Researcher: The target is a globin from a Rhodospirillaceae bacterium: MSTDLDFEAVAEAFYAALFREAPDVERLFRDETNKTVMFVNALESISGLERGDPHFADFMAMLGQRHRDIGITQQHLKAGWTAFNEALDVGGGNLTLPRRQFYRDAFKKLVAAMNYDPDDLH

The starting nanobody, numbered sequentially, is: DVQLVESGGGLVNPGGSLRLSCAASGRAFRYNVMGWFRQAPGKEREFVVAIDHDGKTEDAVSLEGRFTISRDNAKNTVYLQINSLRPEDTAVYYCASGKLFWGFSLSERGIYQYWGQGTLVTVSS

Folding the sequences together gives this model.
């Protein structure tokens, strides 16, 4: 599925905003060589590239558990939500309003699939 | 969806070598990880070796460096070179494709979302 985002620009803006909103998580990216790669992989998942894959839900649940194992809290997901919305404004300047809402809804779906609360992001 | 097709399995003598191939087709991950796993009769599927999008590799220490992965991005193909074959290497070898995510290593089965059908390697005893 093609995308209407500049993934590298969105990733850069996301991490800048994330580390400003939640400085305590920056330590988790000390080996940062794969940070952009990991974000792009998550964005491709958000865009529905894995739709219909029977293993996708199981993988997302495991990814969520790994986040909890290293101390990622619902509060951190709130910071991630703020960072993601800011990144869409910076790196997604060509997005229509419906496409922007699509990515916002997809983020909530990933949060839910990771067994965090998609209704507690604000 | 990604389709993975392994080939190159067969019967080999102890001490010999074998090269397996895995052709990938369909939608490619931008920053994919490719790995090889194997499953011997009556055992759990185990990690053998993997290679990330940059060509960085990770292998199972217990296999003593006898298993080498390489990739040819132009052909969408990964290879597994198996040297100094032993009867205990008899297994079905599976190619897998996945994504590197935060908090995972290349050896973790959970990052691999697509799997091939496997190719049987039999080392005569």
């Amino acid at each position: 599925m093609s995308t209407d985002l500049d993934f590298e620009a969105v990733a850069e803006a996301f991490y800048a905003a994330l580390f400003r909103e939640a400085p305590d998580v920056e330590r988790l990216f000390r080996d940062e060589t794969n940070k952009t790669v990991m974000f792009v992989n998550a964005l491709e998942s958000i865009s529905g590239l894995e739709r219909g894959d029977p293993h996708f839900a199981d993988f997302m649940a495991m990814l969520g558990q790994r986040h909890r194992d290293i101390g990622i809290t619902q509060q951190h997901l709130k910071a991630g939500w703020t960072a993601f919305n800011e990144a869409l404004d910076v790196g997604g300047g060509n997005l229509t309003l419906p496409r922007r809402q699509f990515y916002r809804d997809a983020f909530k779906k990933l949060v839910a699939a990771m067994n965090y609360d998609p209704d507690d992001l604000h | 969806d990604v389709q993975l097709v392994e080939s190159g399995g067969g019967l080999v003598n102890p001490g010999g070598s074998l090269r397996l191939s895995c052709a990938a087709s369909g939608r490619a991950f931008r920053y994919n990880v490719m790995g090889w796993f194997r499953q011997a009769p009556g055992k759990e599927r185990e990690f053998v070796v993997a290679i990330d999008h940059d060509g960085k590799t990770e292998d199972a220490v217990s296999l003593e460096g006898r298993f080498t992965i390489s990739r040819d991005n132009a052909k969408n193909t990964v290879y597994l070179q198996i040297n100094s074959l032993r009867p205990e290497d008899t297994a079905v070898y599976y190619c897998a494709s996945g994504k590197l995510f935060w908090g995972f290593s290349l050896s973790e089965r959970g990052i691999y979302q697509y799997w091939g059908q496997g190719t049987l390697v039999t080392v005569s005893s």

Modeller: Every structure and binding effect here is computed, not measured.

Researcher: What do p.Arg30Gly in the binder's CDR1 and p.Tyr114Arg in its CDR3 do?

Modeller: Their predicted effect is neutral. Neither the start nor this variant docks reliably, so there are no contacts to compare. The start remains the incumbent.

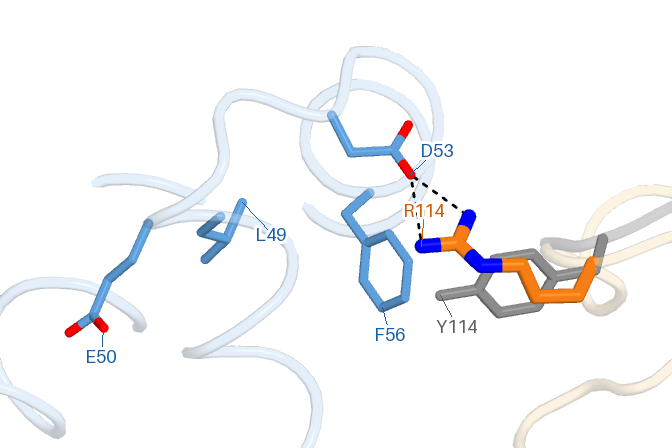
The p.Tyr114Arg site with target Glu50, Asp53 and Phe56; close-ups show old side chains gray, new ones orange and target residues blue. Only one of the repeated predictions is pictured each time, with dashes for its possible hydrogen bonds; the description keeps to bonds found in a majority of the models.

Researcher: And p.Arg30Gly with p.Ile111Leu, in CDR3?

Modeller: Again the prediction is essentially unchanged. Placement stays uncertain after removing the charge and swapping isoleucine for its isomer.

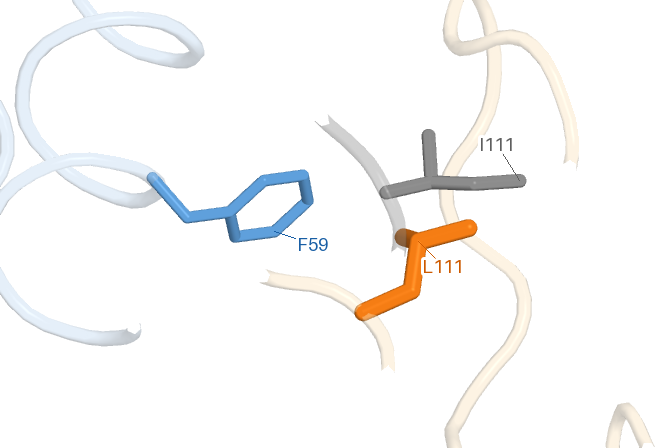
The p.Ile111Leu site with target Phe59.

Researcher: What about p.Gly103Asn with p.Phe104Gly, both in CDR3?

Modeller: The predicted effect is negative. Losing a flexible glycine or an aromatic ring could matter, but without a dependable pose, contacts cannot say.

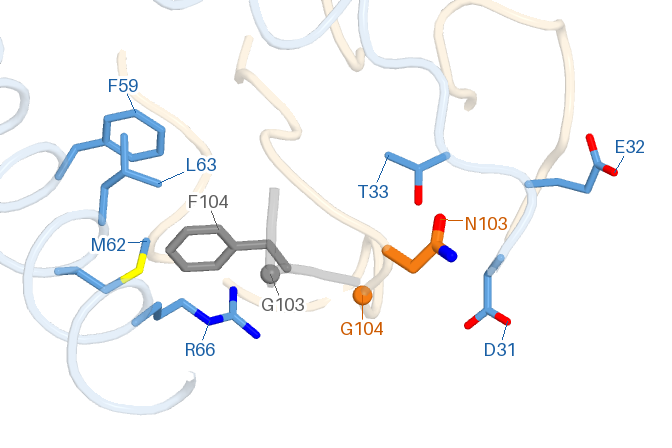
The p.Gly103Asn and p.Phe104Gly sites with target Phe59, Met62, Leu63 and Arg66.

Researcher: How do p.Trp102Leu and p.Gly110Ala, also in CDR3, fare?

Modeller: They have a positive predicted effect, and this variant becomes the incumbent. A credible pose appears, with Leu102 nestled against the target's Phe29, Met38, His67 and Ile70, and Ala110 against its Met62. Leucine may fit that largely hydrophobic patch better than bulky tryptophan, and alanine may steady the loop, but neither substitution is isolated.

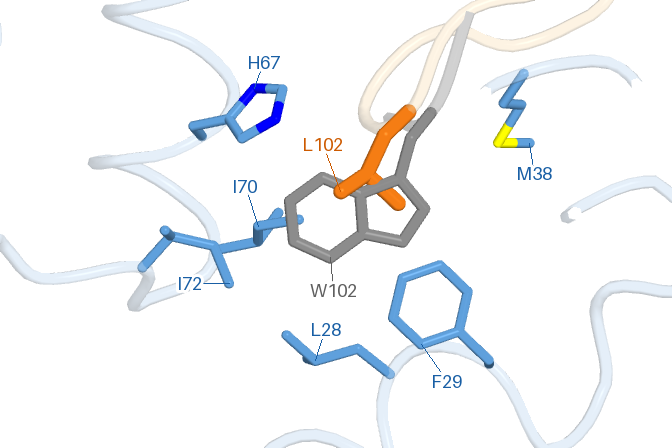
The p.Trp102Leu site with target Phe29, Met38, His67 and Ile70.

Researcher: What follows from p.Phe101Val with p.Phe104Tyr in that loop?

Modeller: A negative predicted effect. Phe101 lies against the target's Asn41, Phe59 and Leu63; valine trades Asn41 for Met62. Phe104 covers target Phe59, Met62, Leu63 and Arg66; tyrosine keeps only Met62 and Arg66. The binder shifts, and although its Asp1 gains a salt bridge to target Arg51, its Leu102 loses most of its partners. The phenylalanines may help hold the loop in place.

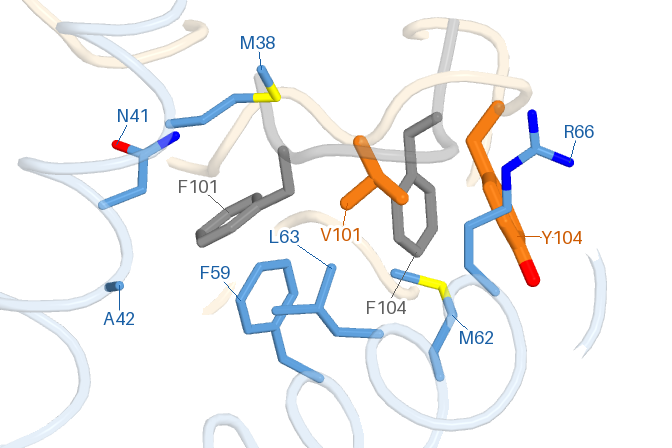
The p.Phe101Val and p.Phe104Tyr sites with target Asn41, Phe59, Met62 and Leu63.

Researcher: And p.Arg30Ser with p.Ala110Pro?

Modeller: This pair is positive in the predictions, so both carry forward into a new incumbent. Arg30's salt bridge to target Glu8 gives way to a serine hydrogen bond with target Glu44. Pro110 keeps alanine's contact with target Met62 and also reaches Phe59. Proline plausibly adds hydrophobic surface while stiffening CDR3, though either substitution could supply the gain.

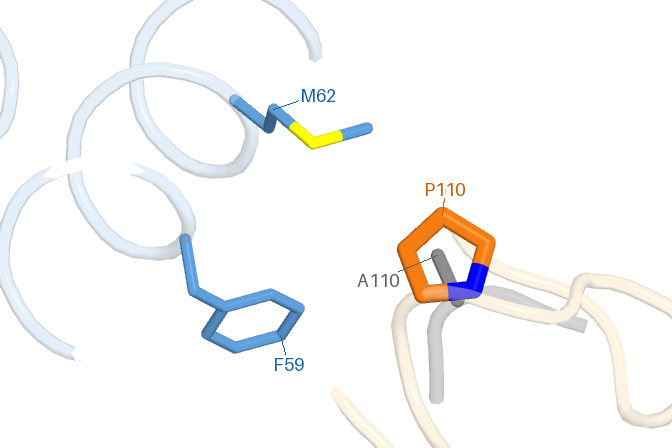
The p.Ala110Pro site with target Phe59 and Met62.

Researcher: What if p.Lys99Leu and p.Leu100Lys exchange neighbours in CDR3?

Modeller: The effect is predicted to be negative. Lys99 forms salt bridges with the target's Glu44 and Glu50 and hydrogen bonds with its Ser45 and Asn41 backbone; leucine merely rests against Asn41. Lys100 keeps the backbone hydrogen bond to target Asn41 but loses leucine's packing with Asn34 and Met38. The pose moves, taking binder Leu102 off target His67 and Ile70. Either substitution could be responsible.

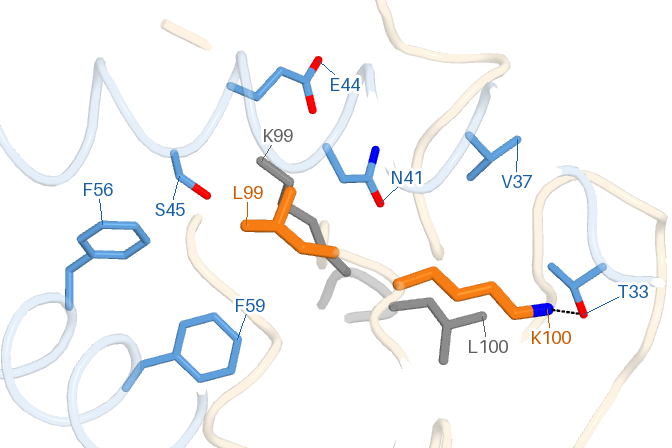
The p.Lys99Leu and p.Leu100Lys sites with target Val37, Asn41, Glu44 and Ser45.

Researcher: What does p.Gln113Leu, late in CDR3, do alone?

Modeller: Its predicted effect is strongly negative. Glutamine only grazes target Glu50 and Asp53, whereas leucine settles against target Phe56. Elsewhere, the binder's Ser30, Tyr31 and Leu100 lose contacts with the target's Glu44, Val40 and Asn34, respectively. Those distant losses may outweigh the new packing, though the local contacts do not explain so large a drop.

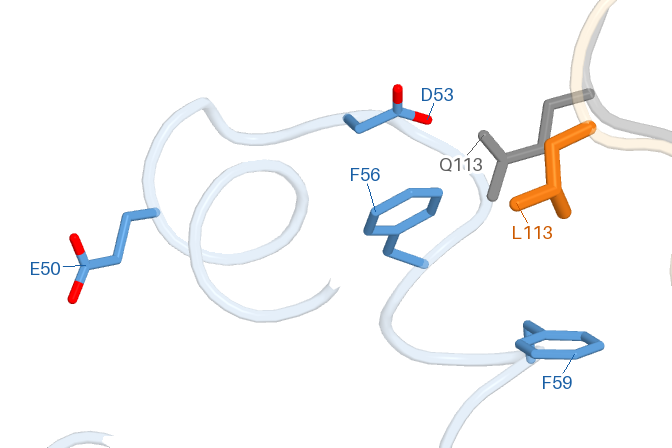
The p.Gln113Leu site with target Glu50, Asp53 and Phe56.

Researcher: And p.Phe104Tyr by itself?

Modeller: The predicted effect is large and negative. Phenylalanine lies across target Phe59, Met62, Leu63 and Arg66, but with tyrosine the binder has no reliable placement. Only a hydroxyl is added, suggesting that this mostly nonpolar surface lacks room or a hydrogen-bond partner for it.

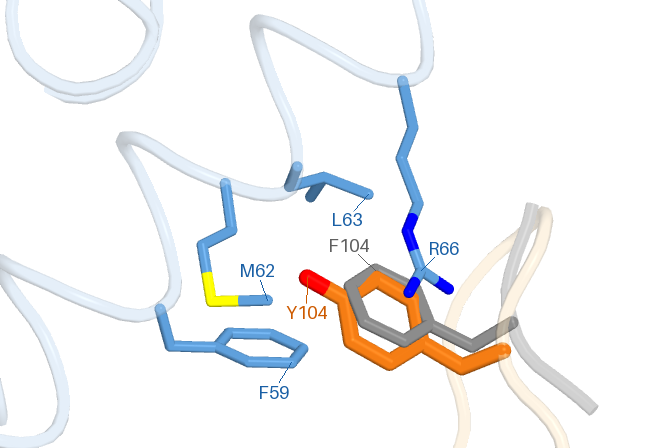
The p.Phe104Tyr site with target Phe59, Met62, Leu63 and Arg66.

Researcher: How does p.Leu100Val compare with the incumbent?

Modeller: It comes out negative in the predictions. Valine retains contact with target Met38 and the backbone hydrogen bond to Asn41, but loses Asn34. Binder His53 newly touches target Thr33, apparently without compensating. Leucine's extra reach seems useful.

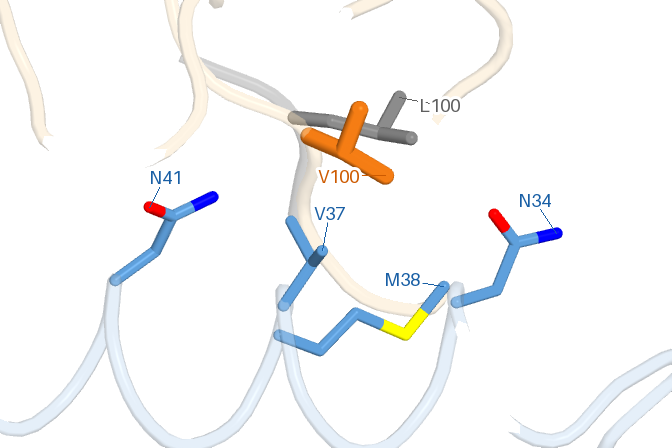
The p.Leu100Val site with target Asn34, Met38 and Asn41.

Researcher: What about p.Pro110Ala with p.Ile111Met?

Modeller: Together they have a markedly negative predicted effect. Alanine keeps target Met62 but gives up Phe59, which methionine, like isoleucine, only brushes. Binder Ser30 also loses its hydrogen bond to target Glu44. This fits a useful role for proline, although methionine may share the blame.

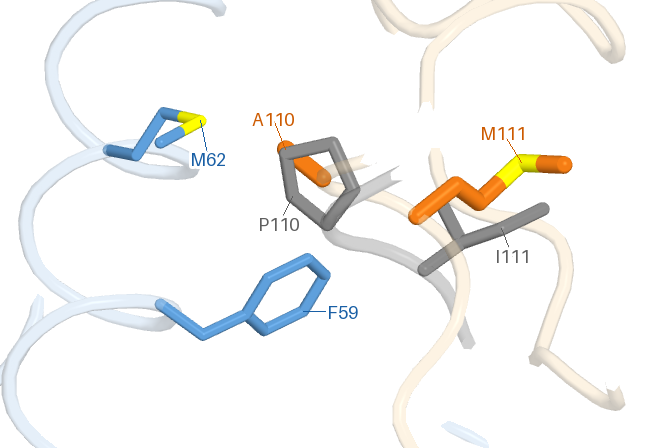
The p.Pro110Ala and p.Ile111Met sites with target Phe59 and Met62.

Researcher: And p.Lys99Ser with p.Phe101Ile?

Modeller: Negative, by prediction. Ser99 touches target Asn41 and Phe59 without lysine's polar bonds, while Ile101 keeps Phe59 but loses Asn41 and Leu63. The binder repositions, breaking hydrogen bonds from its Ser30 to target Glu44 and its Tyr31 to target Glu8. Isoleucine may be too compact to replace the ring, but its share is unknown.

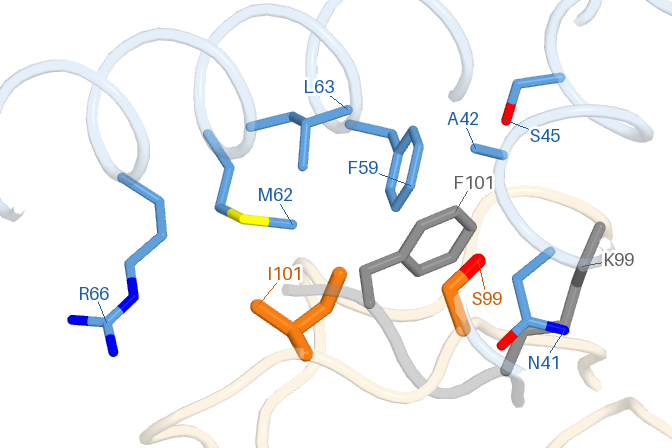
The p.Lys99Ser and p.Phe101Ile sites with target Asn41, Ser45, Phe59 and Leu63.

Researcher: What happens with p.Phe101Leu and p.Phe104Trp?

Modeller: The predicted effect is sharply negative. Both phenylalanines contact target Phe59 and Leu63 in the incumbent, whereas this variant cannot be placed with confidence. The replacements are still hydrophobic, so shape probably matters at one or both positions.

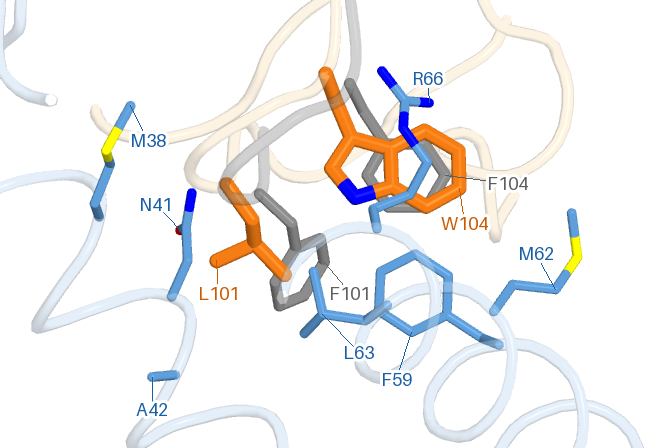
The p.Phe101Leu and p.Phe104Trp sites with target Phe59, Met62, Leu63 and Arg66.

Researcher: How about p.Lys99Ile with p.Phe101Asn?

Modeller: That gives a large negative predicted effect. Ile99 meets target Asn41 and Phe59 but forms no polar bonds, and Asn101 retains only Leu63. As the pose shifts, binder Leu100 leaves target Asn34 and Met38. A small amide is probably a poor match for the ring's hydrophobic surroundings, though the substitutions cannot be separated.

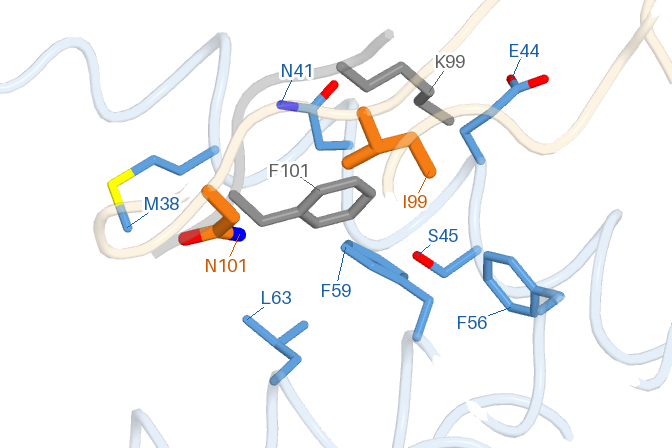
The p.Lys99Ile and p.Phe101Asn sites with target Asn41, Glu44, Phe59 and Leu63.

Researcher: And p.Leu102Pro with p.Phe104Leu?

Modeller: The prediction is strongly negative, with no trustworthy pose left. The original residues cover the target patches around Met38 and Phe59, respectively. Proline could distort the loop, and leucine could leave the ring's space underfilled.

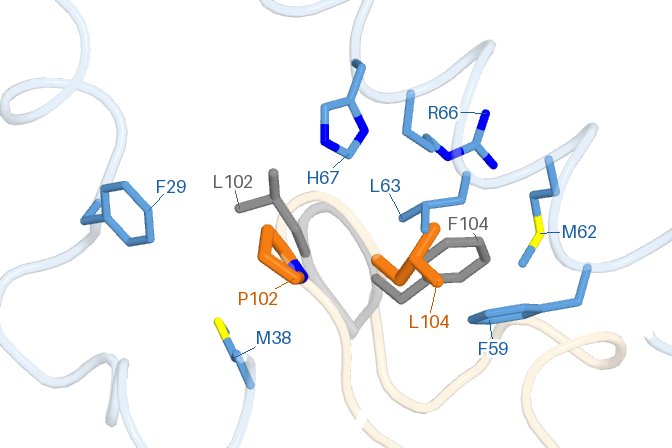
The p.Leu102Pro and p.Phe104Leu sites with target Phe29, Met38, Phe59 and Leu63.

Researcher: What does p.Lys99Gly do?

Modeller: Its predicted effect is positive, making this variant the incumbent. Glycine gives up lysine's salt bridges and hydrogen bonds and scarcely reaches target Asn41. CDR1 gains instead: binder Phe29 meets target Asn41, while the backbones of binder Ser30 and Tyr31 hydrogen-bond to target Glu44 and Asn41, respectively. Removing the side chain may let CDR1 settle closer. The salt bridges appear dispensable, so their loss alone may not explain the earlier variants at 99, which each carry another substitution.

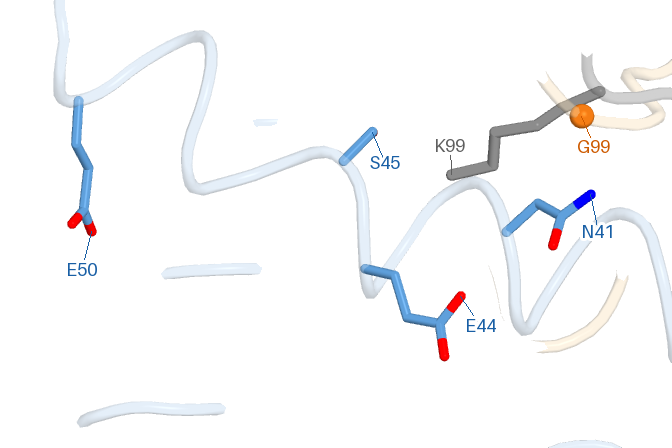
The p.Lys99Gly site with target Asn41, Glu44, Ser45 and Glu50.

Researcher: And p.Leu100Gly beside it?

Modeller: Here the predicted effect is negative. Leu100 now lies against target Asn34 and Val37; glycine preserves only the backbone hydrogen bond to Asn41. The pose changes, and although binder Asn32 gains a hydrogen bond to target Glu44, Ser30 loses its bonds there. As with valine, a smaller residue seems to provide too little packing.

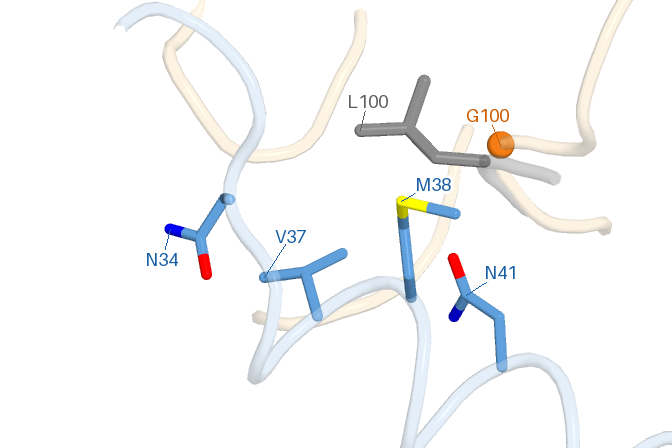
The p.Leu100Gly site with target Asn34, Val37 and Asn41.

Researcher: Which design is best overall?

Modeller: The one carrying p.Arg30Ser, p.Lys99Gly, p.Trp102Leu and p.Gly110Pro, the last reached through alanine. It is predicted to be far better than the start, with a confidently modelled interface: DVQLVESGGGLVNPGGSLRLSCAASGRAFSYNVMGWFRQAPGKEREFVVAIDHDGKTEDAVSLEGRFTISRDNAKNTVYLQINSLRPEDTAVYYCASGGLFLGFSLSERPIYQYWGQGTLVTVSS

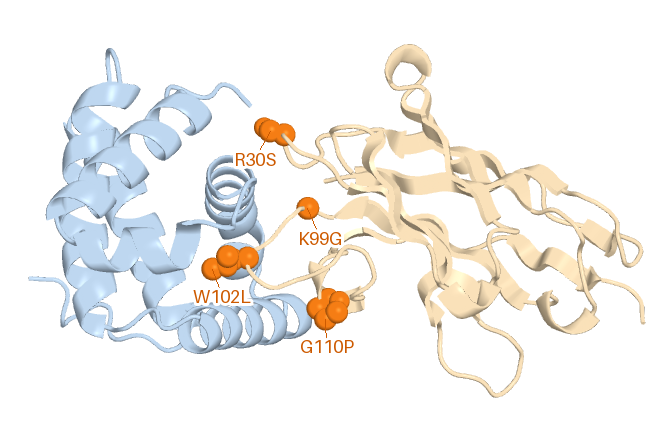
The whole final complex, with the target pale blue, the binder pale orange and side chains differing from the start as orange spheres.

Researcher: What does this target want from a binder?

Modeller: The predictions favor a closely fitted hydrophobic CDR3 against a mostly helical surface. That means phenylalanines at 101 and 104 over target Phe59 and Leu63, Leu102 among target Phe29, Met38, His67 and Ile70, Pro110 against target Phe59 and Met62, and Leu100 reaching target Asn34 and Val37. Support is most direct at 100 and 104, where single substitutions isolate the effect.

Polar contacts complete the modelled fit. Binder Ser30 hydrogen-bonds to target Glu44, binder Tyr31 to target Glu8 and Asn41, and binder Gly103 and Glu108 engage target Arg66. Glycine at 99 seems to make room for CDR1.

The predictions disfavor shrinking Leu100, adding a hydroxyl to Phe104 and replacing Gln113 with leucine, and every variant that replaces Phe101 fares worse. They favor keeping both loops seated together over gaining an isolated salt bridge or hydrophobic contact.